The target was the DUF1311 domain-containing protein from Xanthobacter autotrophicus.

Target sequence: MKARYQFLPALLLAAGSVVSGFMATALPAWAGSGADAIIAACLARTEDDKGDRRSCIGIVADACLGSGDMSTSAQVGCYDGELKAWDVRLNTYYKKVLADLPAKSARQLRESERSWIETRKTTCAFYDVFYEGGTMARPMAADCYNRMTAERVLFLKSFADGVGDR

Starting minibinder sequence: SKMREFRKLEAKFMAVLIFTSEKFDELANNGKLTPEEIEEKLETLKKIVRKFAKTAEDFLNNGISDEDLEELKELIEELKEFLKELKKIS

Co-folded model of the target and the binder:
Amino acid sequence: MKARYQFLPALLLAAGSVVSGFMATALPAWAGSGADAIIAACLARTEDDKGDRRSCIGIVADACLGSGDMSTSAQVGCYDGELKAWDVRLNTYYKKVLADLPAKSARQLRESERSWIETRKTTCAFYDVFYEGGTMARPMAADCYNRMTAERVLFLKSFADGVGDR
Amino acid sequence: SKMREFRKLEAKFMAVLIFTSEKFDELANNGKLTPEEIEEKLETLKKIVRKFAKTAEDFLNNGISDEDLEELKELIEELKEFLKELKKIS
């Protein structure tokens, strides 16, 4: 049997109760997908306070970017990696809220979502126009796309969490 | 609230720790580090993690303080710098 280094277990043991008390339920998900697991754990830890959920926005991208020197292409990749995890949640919460609504209300949510998709596109495209080929235009647009998607997820989550309370 | 800020910092530290461990695993498994370098870096990481855990316990058990929150932020930055240095090796 060939030995492979996996340092996370030793690091989690060093963390003690802080990690095990709050992250234990999220550990299986973290083994499967880094970005998804991080966002899931963050959302779970902030569940008691709706205002703190915004603190989860950018958490994957920030860790991916680290402290330094990345090409613009690599920076875009960091934002896109987080965006994929938010996009899965966008679709999940959108479907859950939609399924709970009467036909008239469901139509209004679908219209809102279509309008939001277009708004995100035109809003984030403005970075490319305003900075016209500047080094940071592409990462800023990707960050914009990520942030707007995450905000929409939290908006939909507030309603998805309330399903059954009406 | 200070508890909300604490939860944010906890999640952020865990995110950076996971990315750091993944990069460290990669370097060690691809022969980019000597056994001595592995031991040194692992012990450095463990020290950062222990300090974070101790400060977090102090925050939770001994009063909610801005000093503890600032120390947690500094430890997150220290971990980010560690990750930055790992990325330079590849």

All structures and effects on binding described here were computed rather than measured.

## Mutant 1: Phe24Leu

When Phe24Leu was engineered into helix 1 of the binder, the target was predicted to find it an essentially unchanged partner. Neither version could be placed reliably on the target, so no contacts could be compared. The starting design remained the reference, the best design so far.

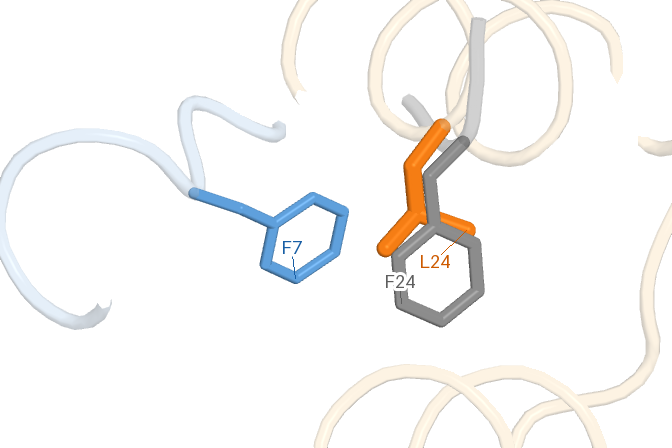
Phe24Leu is shown near target Phe7, with the old side chain gray, the new one orange and the target blue. These views use one predicted model apiece and draw its polar contacts as dashes; the text goes by what most predictions agree on, which may be fewer bonds.

## Mutant 2: Leu45Met

Leu45Met, in helix 2, rendered the modelled binder no more or less sticky toward the target. A branched hydrophobic side chain became a flexible one, but the binding mode stayed uncertain.

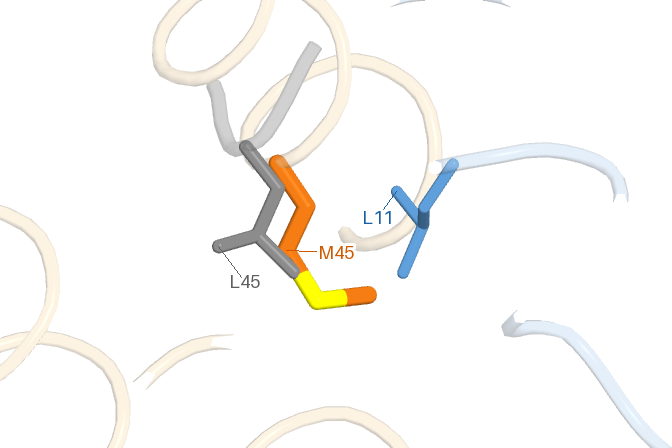
Leu45Met is shown near target Leu11.

## Mutant 3: Glu57Gln

For Glu57Gln, the prediction was that binding held. Removing this negative charge from helix 2 left the binder's placement unresolved, and the reference stood.

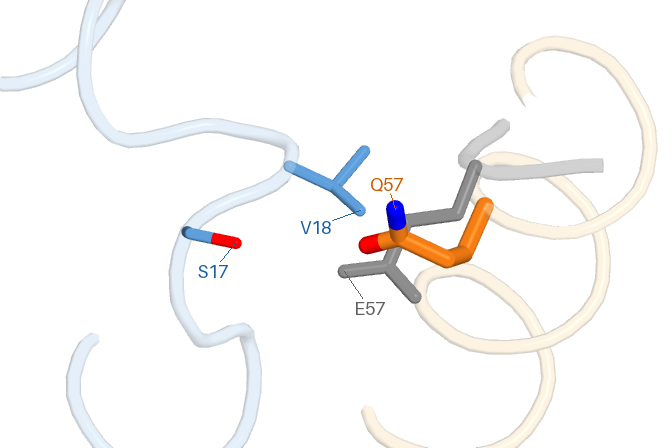
Glu57Gln is shown near target Ser17 and Val18.

## Mutant 4: Asp25Val/Asn29Trp/Lys80His

With Asp25Val/Asn29Trp/Lys80His in place, predicted engagement of the target was worse than with the reference. Two polar residues of helix 1 became hydrophobic, and helix 3 lost a lysine. Without a dependable complex, contacts could not explain the decline, and the mutant was dropped.

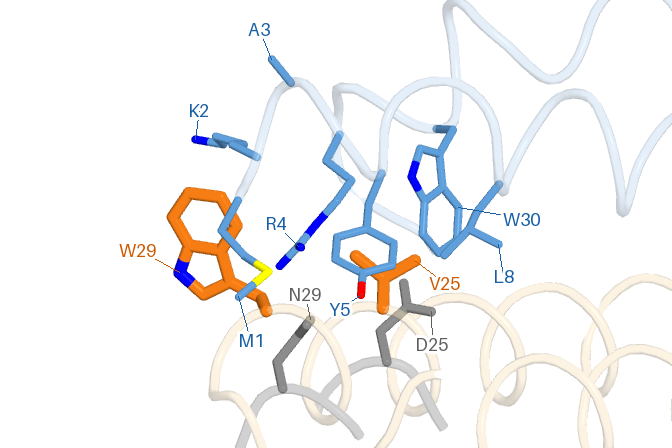
Asp25Val and Asn29Trp are shown with target residues including Arg4, Tyr5, Leu8 and Trp30.

## Mutant 5: Ala11Met

Relative to the reference, Ala11Met gave a far better predicted binder. The complex now had a well-defined arrangement, with Met11 of helix 1 lying against target Phe22, Cys42, Arg45 and Ile59. Methionine's long, flexible side chain probably anchored the helix by reaching a largely nonpolar site that alanine could not fill. This mutant became the reference.

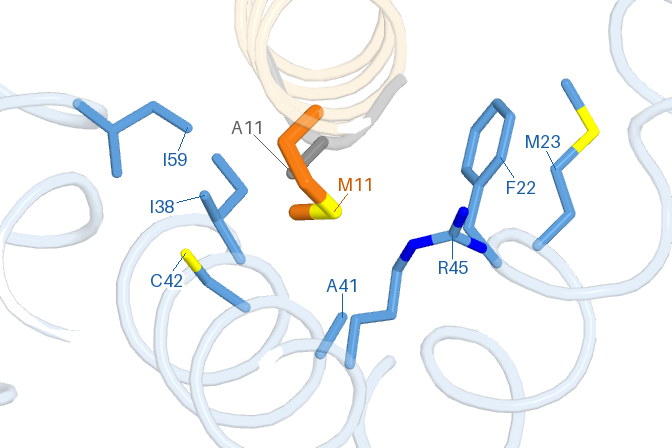
Ala11Met is shown among target residues including Phe22, Cys42, Arg45 and Ile59.

## Mutant 6: Glu10Val

Following Glu10Val, predicted affinity fell far below that of the reference. Glu10, in helix 1, had formed a salt bridge with target Arg45, whereas valine rested on target Phe22. The bridge from binder Arg7 to target Asp52 also disappeared. New contacts, including a bridge from binder Lys12 to target Asp62, apparently could not compensate, and Glu10 was retained.

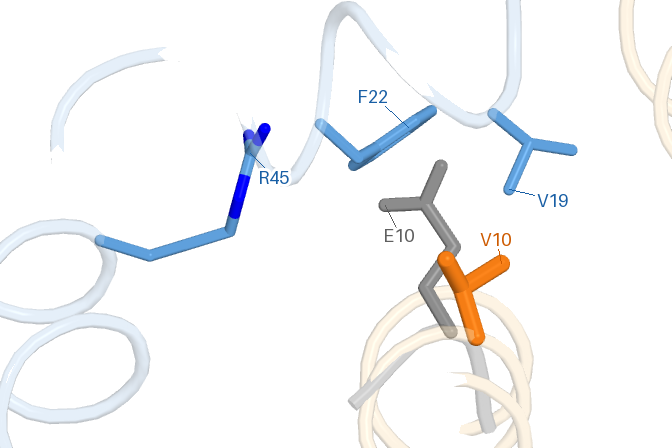
Glu10Val is shown with target Val19, Phe22 and Arg45.

## Mutant 7: Glu10Gly/Ile38Pro/Leu45Phe

Once Glu10Gly/Ile38Pro/Leu45Phe was introduced, the target was expected to find the binder a far looser partner. In the reference, Glu10 had paired with target Arg45, binder Ile38 had touched target Tyr5 and Phe7, and Leu45 had touched target Leu11. The mutant lacked a reliable placement and was discarded. Glycine and proline both tend to destabilize helices, although no single substitution could be blamed.

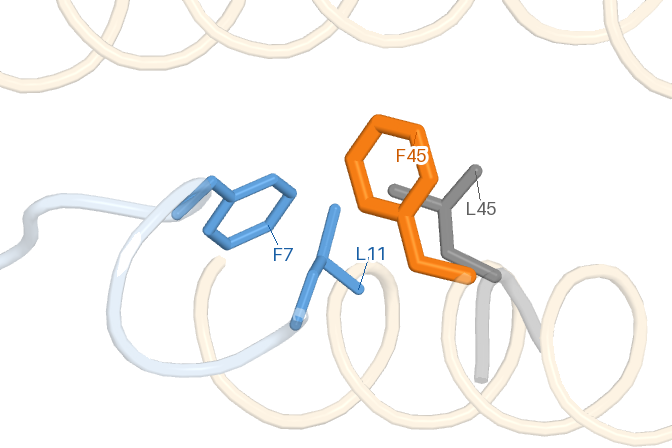
Leu45Phe is shown with target Phe7 and Leu11.

## Mutant 8: Phe19Leu/Phe24Leu/Leu45Met

Phe19Leu/Phe24Leu/Leu45Met rendered the binder far stickier in the prediction. In helix 1, Leu19 kept phenylalanine's contacts with target Ile38, Ala63 and Cys64 but gave up Val60. Leu24 still met target Phe7, and Met45 still met target Leu11. Binder Ser21 and Lys80 gained hydrogen bonds to the target backbone at Leu8 and Asp62, respectively, while salt bridges from binder Arg4 to target Asp49 and binder Arg7 to target Asp52 were lost.

Smaller or more pliable side chains may have let the helices seat better. Phe24Leu and Leu45Met had each been neutral, but only before the binder had a defined placement, so the gain could not be assigned to Phe19Leu alone. All three joined Met11 in the new reference.

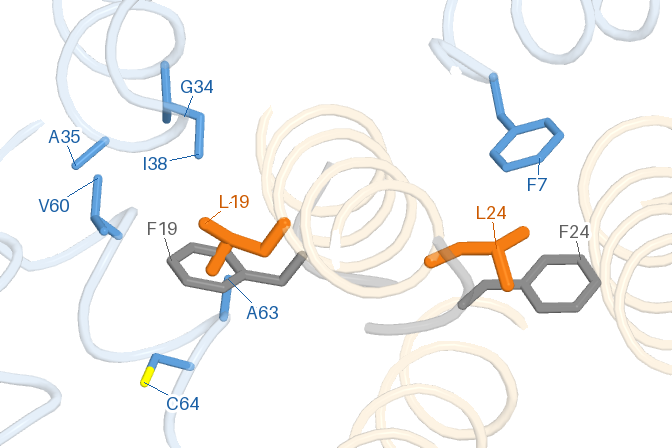
Phe19Leu and Phe24Leu are shown with target residues including Phe7, Ile38, Val60, Ala63 and Cys64.

## Mutant 9: Glu10Gln/Ile38Leu/Leu42Gly

For Glu10Gln/Ile38Leu/Leu42Gly, computed binding worsened greatly, and the binding mode became uncertain. Neutral glutamine could not reproduce the salt bridge to target Arg45, and glycine removed a helix 2 side chain that had covered target Phe7 and Leu11. Either loss could have mattered, as could reshaping binder Ile38 beside target Tyr5 and Phe7. None of the three was kept.

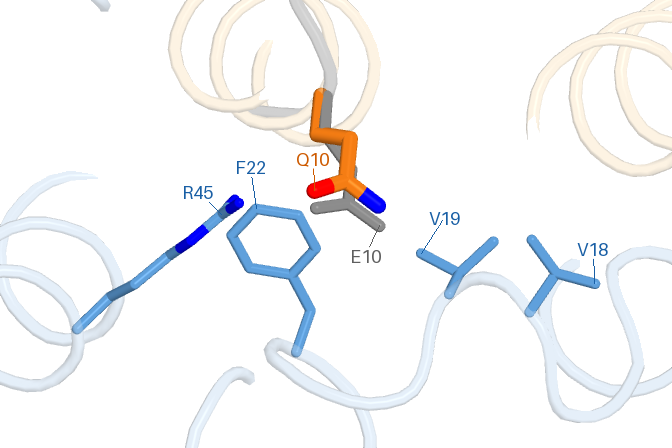
Glu10Gln, overlaid on the reference pose, is shown with target Val18, Val19, Phe22 and Arg45.

## Mutant 10: Arg50Lys/Lys80Tyr/Glu81Asp

With Arg50Lys/Lys80Tyr/Glu81Asp in place, the target was predicted to be engaged less well than by the reference. Lys80, in helix 3, had donated hydrogen bonds to the backbone of target Asp62 and Leu65, whereas tyrosine only lay against Ala63 and Gly66. Lys50 met target Ala14 more fully than arginine had, and binder position 81 made no persistent contact in either form. The lost hydrogen bonds were a plausible but unproven cause, and the reference stood.

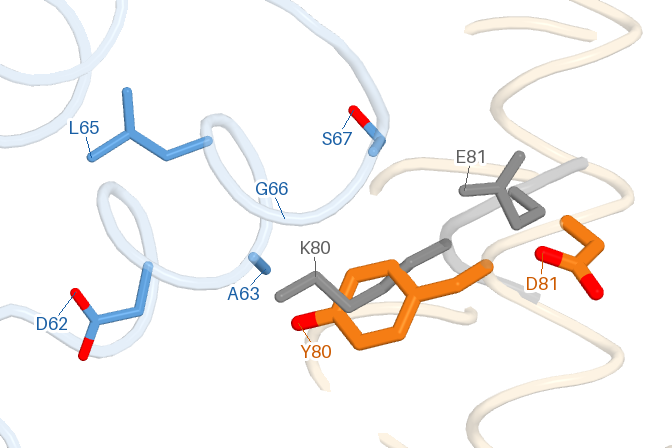
Lys80Tyr and Glu81Asp are shown with target Asp62, Ala63, Leu65, Gly66 and Ser67.

## Mutant 11: Val49Thr

Relative to the reference, Val49Thr made a roughly equivalent predicted binder. Both side chains sat against target Ala14 and Ala15, suggesting that threonine's similar branched shape sufficed at this helix 2 position despite its hydroxyl group. Valine was retained.

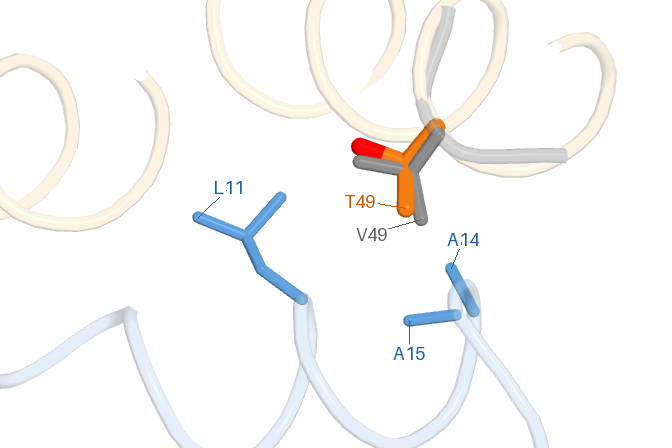
Val49Thr is shown with target Leu11, Ala14 and Ala15.

## Mutant 12: Ala15Ile

Predicted affinity decreased sharply following Ala15Ile. Alanine, in helix 1, had contacted target Ile38, and isoleucine reached Ile59 as well. However, binder Met11 lost target Ile59, Val16 lost target Ala63, and Ile18 lost target Trp30. The bulkier side chain probably displaced its neighbours from a close fit, outweighing new helix 3 contacts with target Ser67. Alanine stayed.

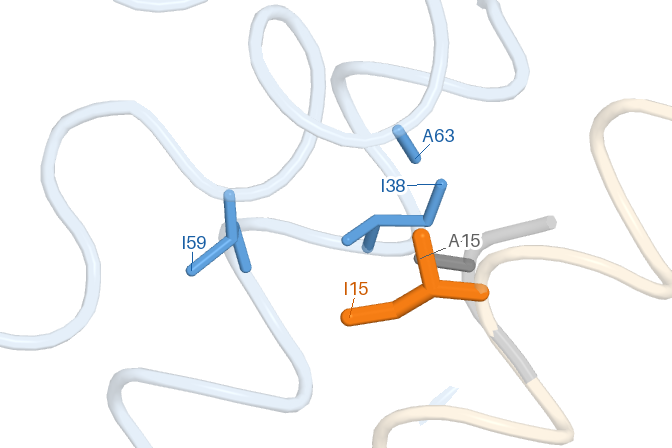
Ala15Ile is shown with target Ile38, Ile59 and Ala63.

## Mutant 13: Leu42Phe

When Leu42Phe was built into helix 2, the target was predicted to find the binder much the same partner. The ring preserved leucine's contacts with target Phe7 and Leu11 and added Ala10. This patch seemed to accept extra bulk without rewarding it, and leucine was kept.

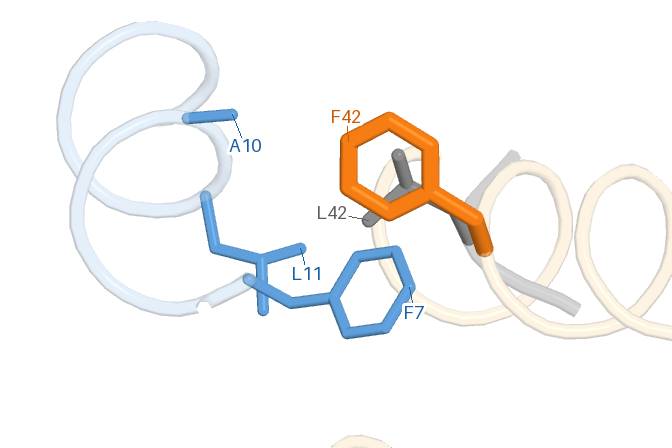
Leu42Phe is shown with target Phe7, Ala10 and Leu11.

## Mutant 14: Glu10Lys

Glu10Lys rendered the modelled binder far less sticky toward the target. The salt bridge and packing with target Arg45 gave way to a hydrogen bond to the backbone of target Val18, and binder Arg7 also stopped resting on Arg45. Charge repulsion may have contributed, but neutral valine had also been costly, so the missing salt bridge was the simpler inference. Glu10 remained.

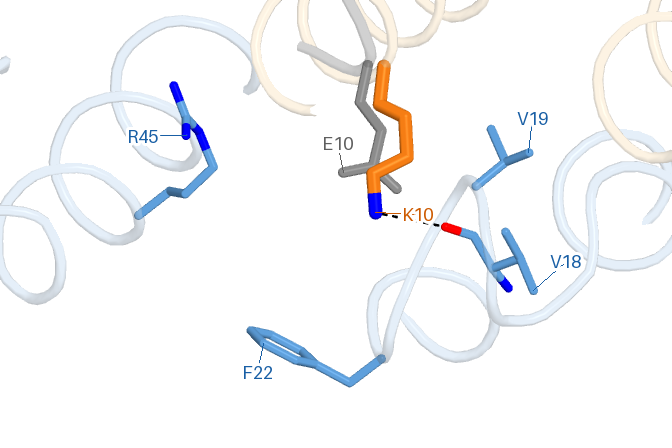
Glu10Lys is shown with target Val18, Val19, Phe22 and Arg45.

## Mutant 15: Met14Phe/Ser21Ala/Val49Thr

For Met14Phe/Ser21Ala/Val49Thr, predicted binding held. Phe14 kept methionine's contact with target Phe22 and added Ala41. Ala21 still touched target Leu8 but lacked the hydroxyl that had bonded to its backbone, while Thr49 preserved valine's contacts. The effects were either small or offsetting, and the reference was unchanged.

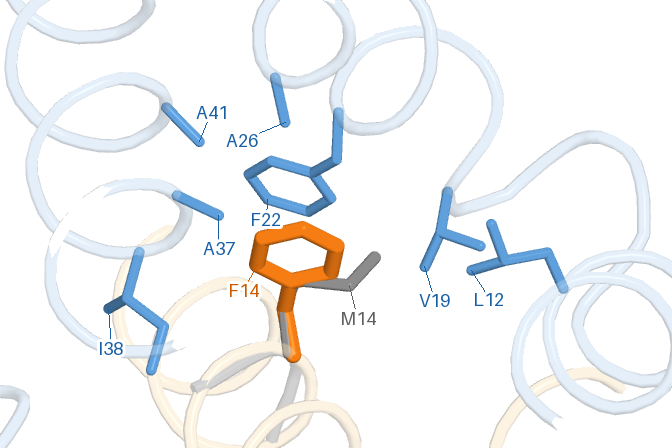
Met14Phe is shown with target residues including Val19, Phe22 and Ala41.

## Mutant 16: Val16Trp/Leu19Asp/Lys46Gln

With Val16Trp/Leu19Asp/Lys46Gln in place, computed engagement was far worse than with the reference, and no dependable arrangement emerged. Val16 had touched target Ala63, Leu19 had covered target Ile38, Ala63 and Cys64, and Lys46 had met target Ala14. Burying a charge at position 19 or crowding position 16 could have spoiled the fit, but these effects were not separated. The mutant was dropped.

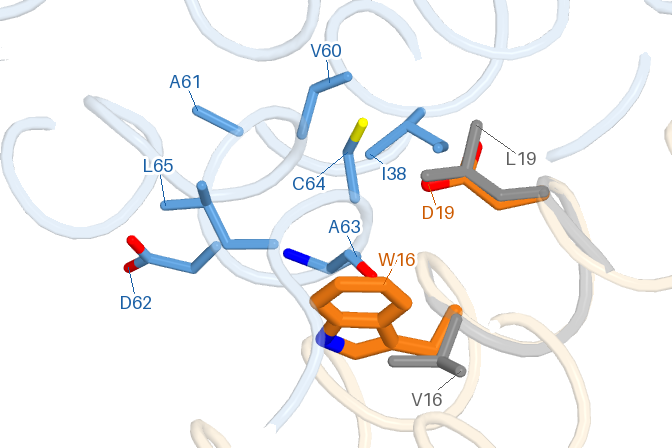
Leu19Asp and Val16Trp, overlaid on the reference pose, are shown with target residues including Ile38, Ala63 and Cys64.

## Mutant 17: Phe6Leu/Met14Phe/Leu42Phe

Compared with the reference, Phe6Leu/Met14Phe/Leu42Phe gave an approximately equivalent predicted binder. Position 6 had no lasting target contact before or after. Phe14 reached beyond target Phe22 to Val19, Ala26 and Ala41, and Phe42 again added target Ala10. Losses elsewhere, including the hydrogen bond from binder Ser21 to target Leu8, may have offset the broader packing. The reference stood.

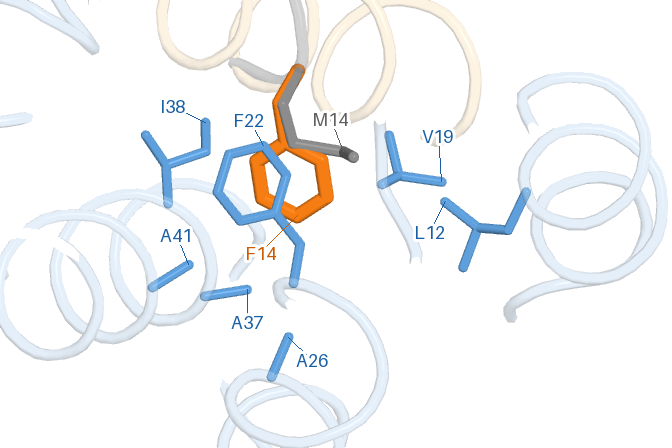
Met14Phe is shown with target residues including Val19, Phe22, Ala26 and Ala41.

## Mutant 18: Arg7Tyr/Arg50Tyr/Leu83Phe

Following Arg7Tyr/Arg50Tyr/Leu83Phe, predicted affinity was maintained. Tyr7 leaned on target Arg45 as arginine had, though without the backbone hydrogen bond. Tyr50 only grazed target Ala14, and Phe83 only grazed target Ala63 and Cys64. Their predecessors had been similarly peripheral, which probably explained the tolerance. None was carried forward.

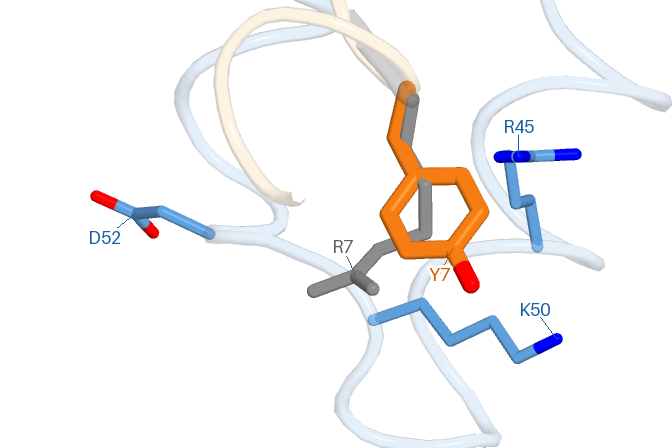
Arg7Tyr is shown with target Arg45, Lys50 and Asp52.

## What the predictions favored

The best design was mutant 8, which carried Ala11Met/Phe19Leu/Phe24Leu/Leu45Met and was predicted to bind far better than the starting design.

Final sequence: SKMREFRKLEMKFMAVLILTSEKLDELANNGKLTPEEIEEKLETMKKIVRKFAKTAEDFLNNGISDEDLEELKELIEELKEFLKELKKIS

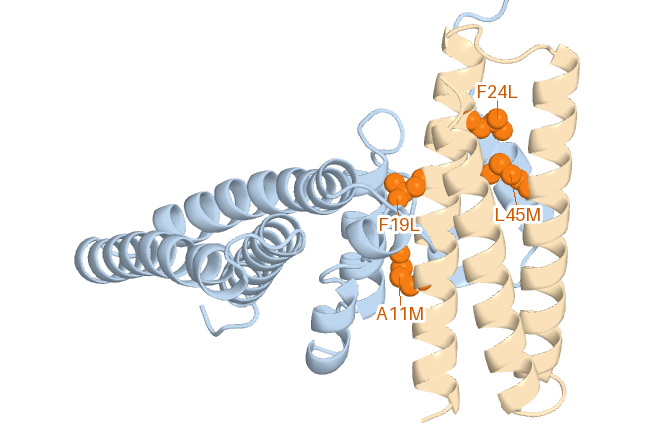
The final complex is shown with the target pale blue, the binder pale orange and the substituted side chains as orange spheres.

The predictions favored a mostly hydrophobic interface led by binder helix 1. Its clearest preferences were glutamate at position 10 to pair with target Arg45, methionine at 11 to reach target Phe22, Cys42 and Ile59, and a small residue at 15 against target Ile38. Leucines at 19 and 24 and methionine at 45 were favored as a group. Binder Ile38 and Leu42 in helix 2 helped cover target Tyr5, Phe7 and Leu11, while Lys80 in helix 3 supplied apparently useful hydrogen bonds to the target backbone.

Phenylalanine at binder positions 14 or 42 and threonine at 49 were tolerated without predicted gain. The changes to avoid were removing the negative charge at 10 and adding bulk at 15. On the weaker evidence of combined substitutions, the predictions also disfavored glycine or proline in the contacting helices, tryptophan at 16 and a charge at 19.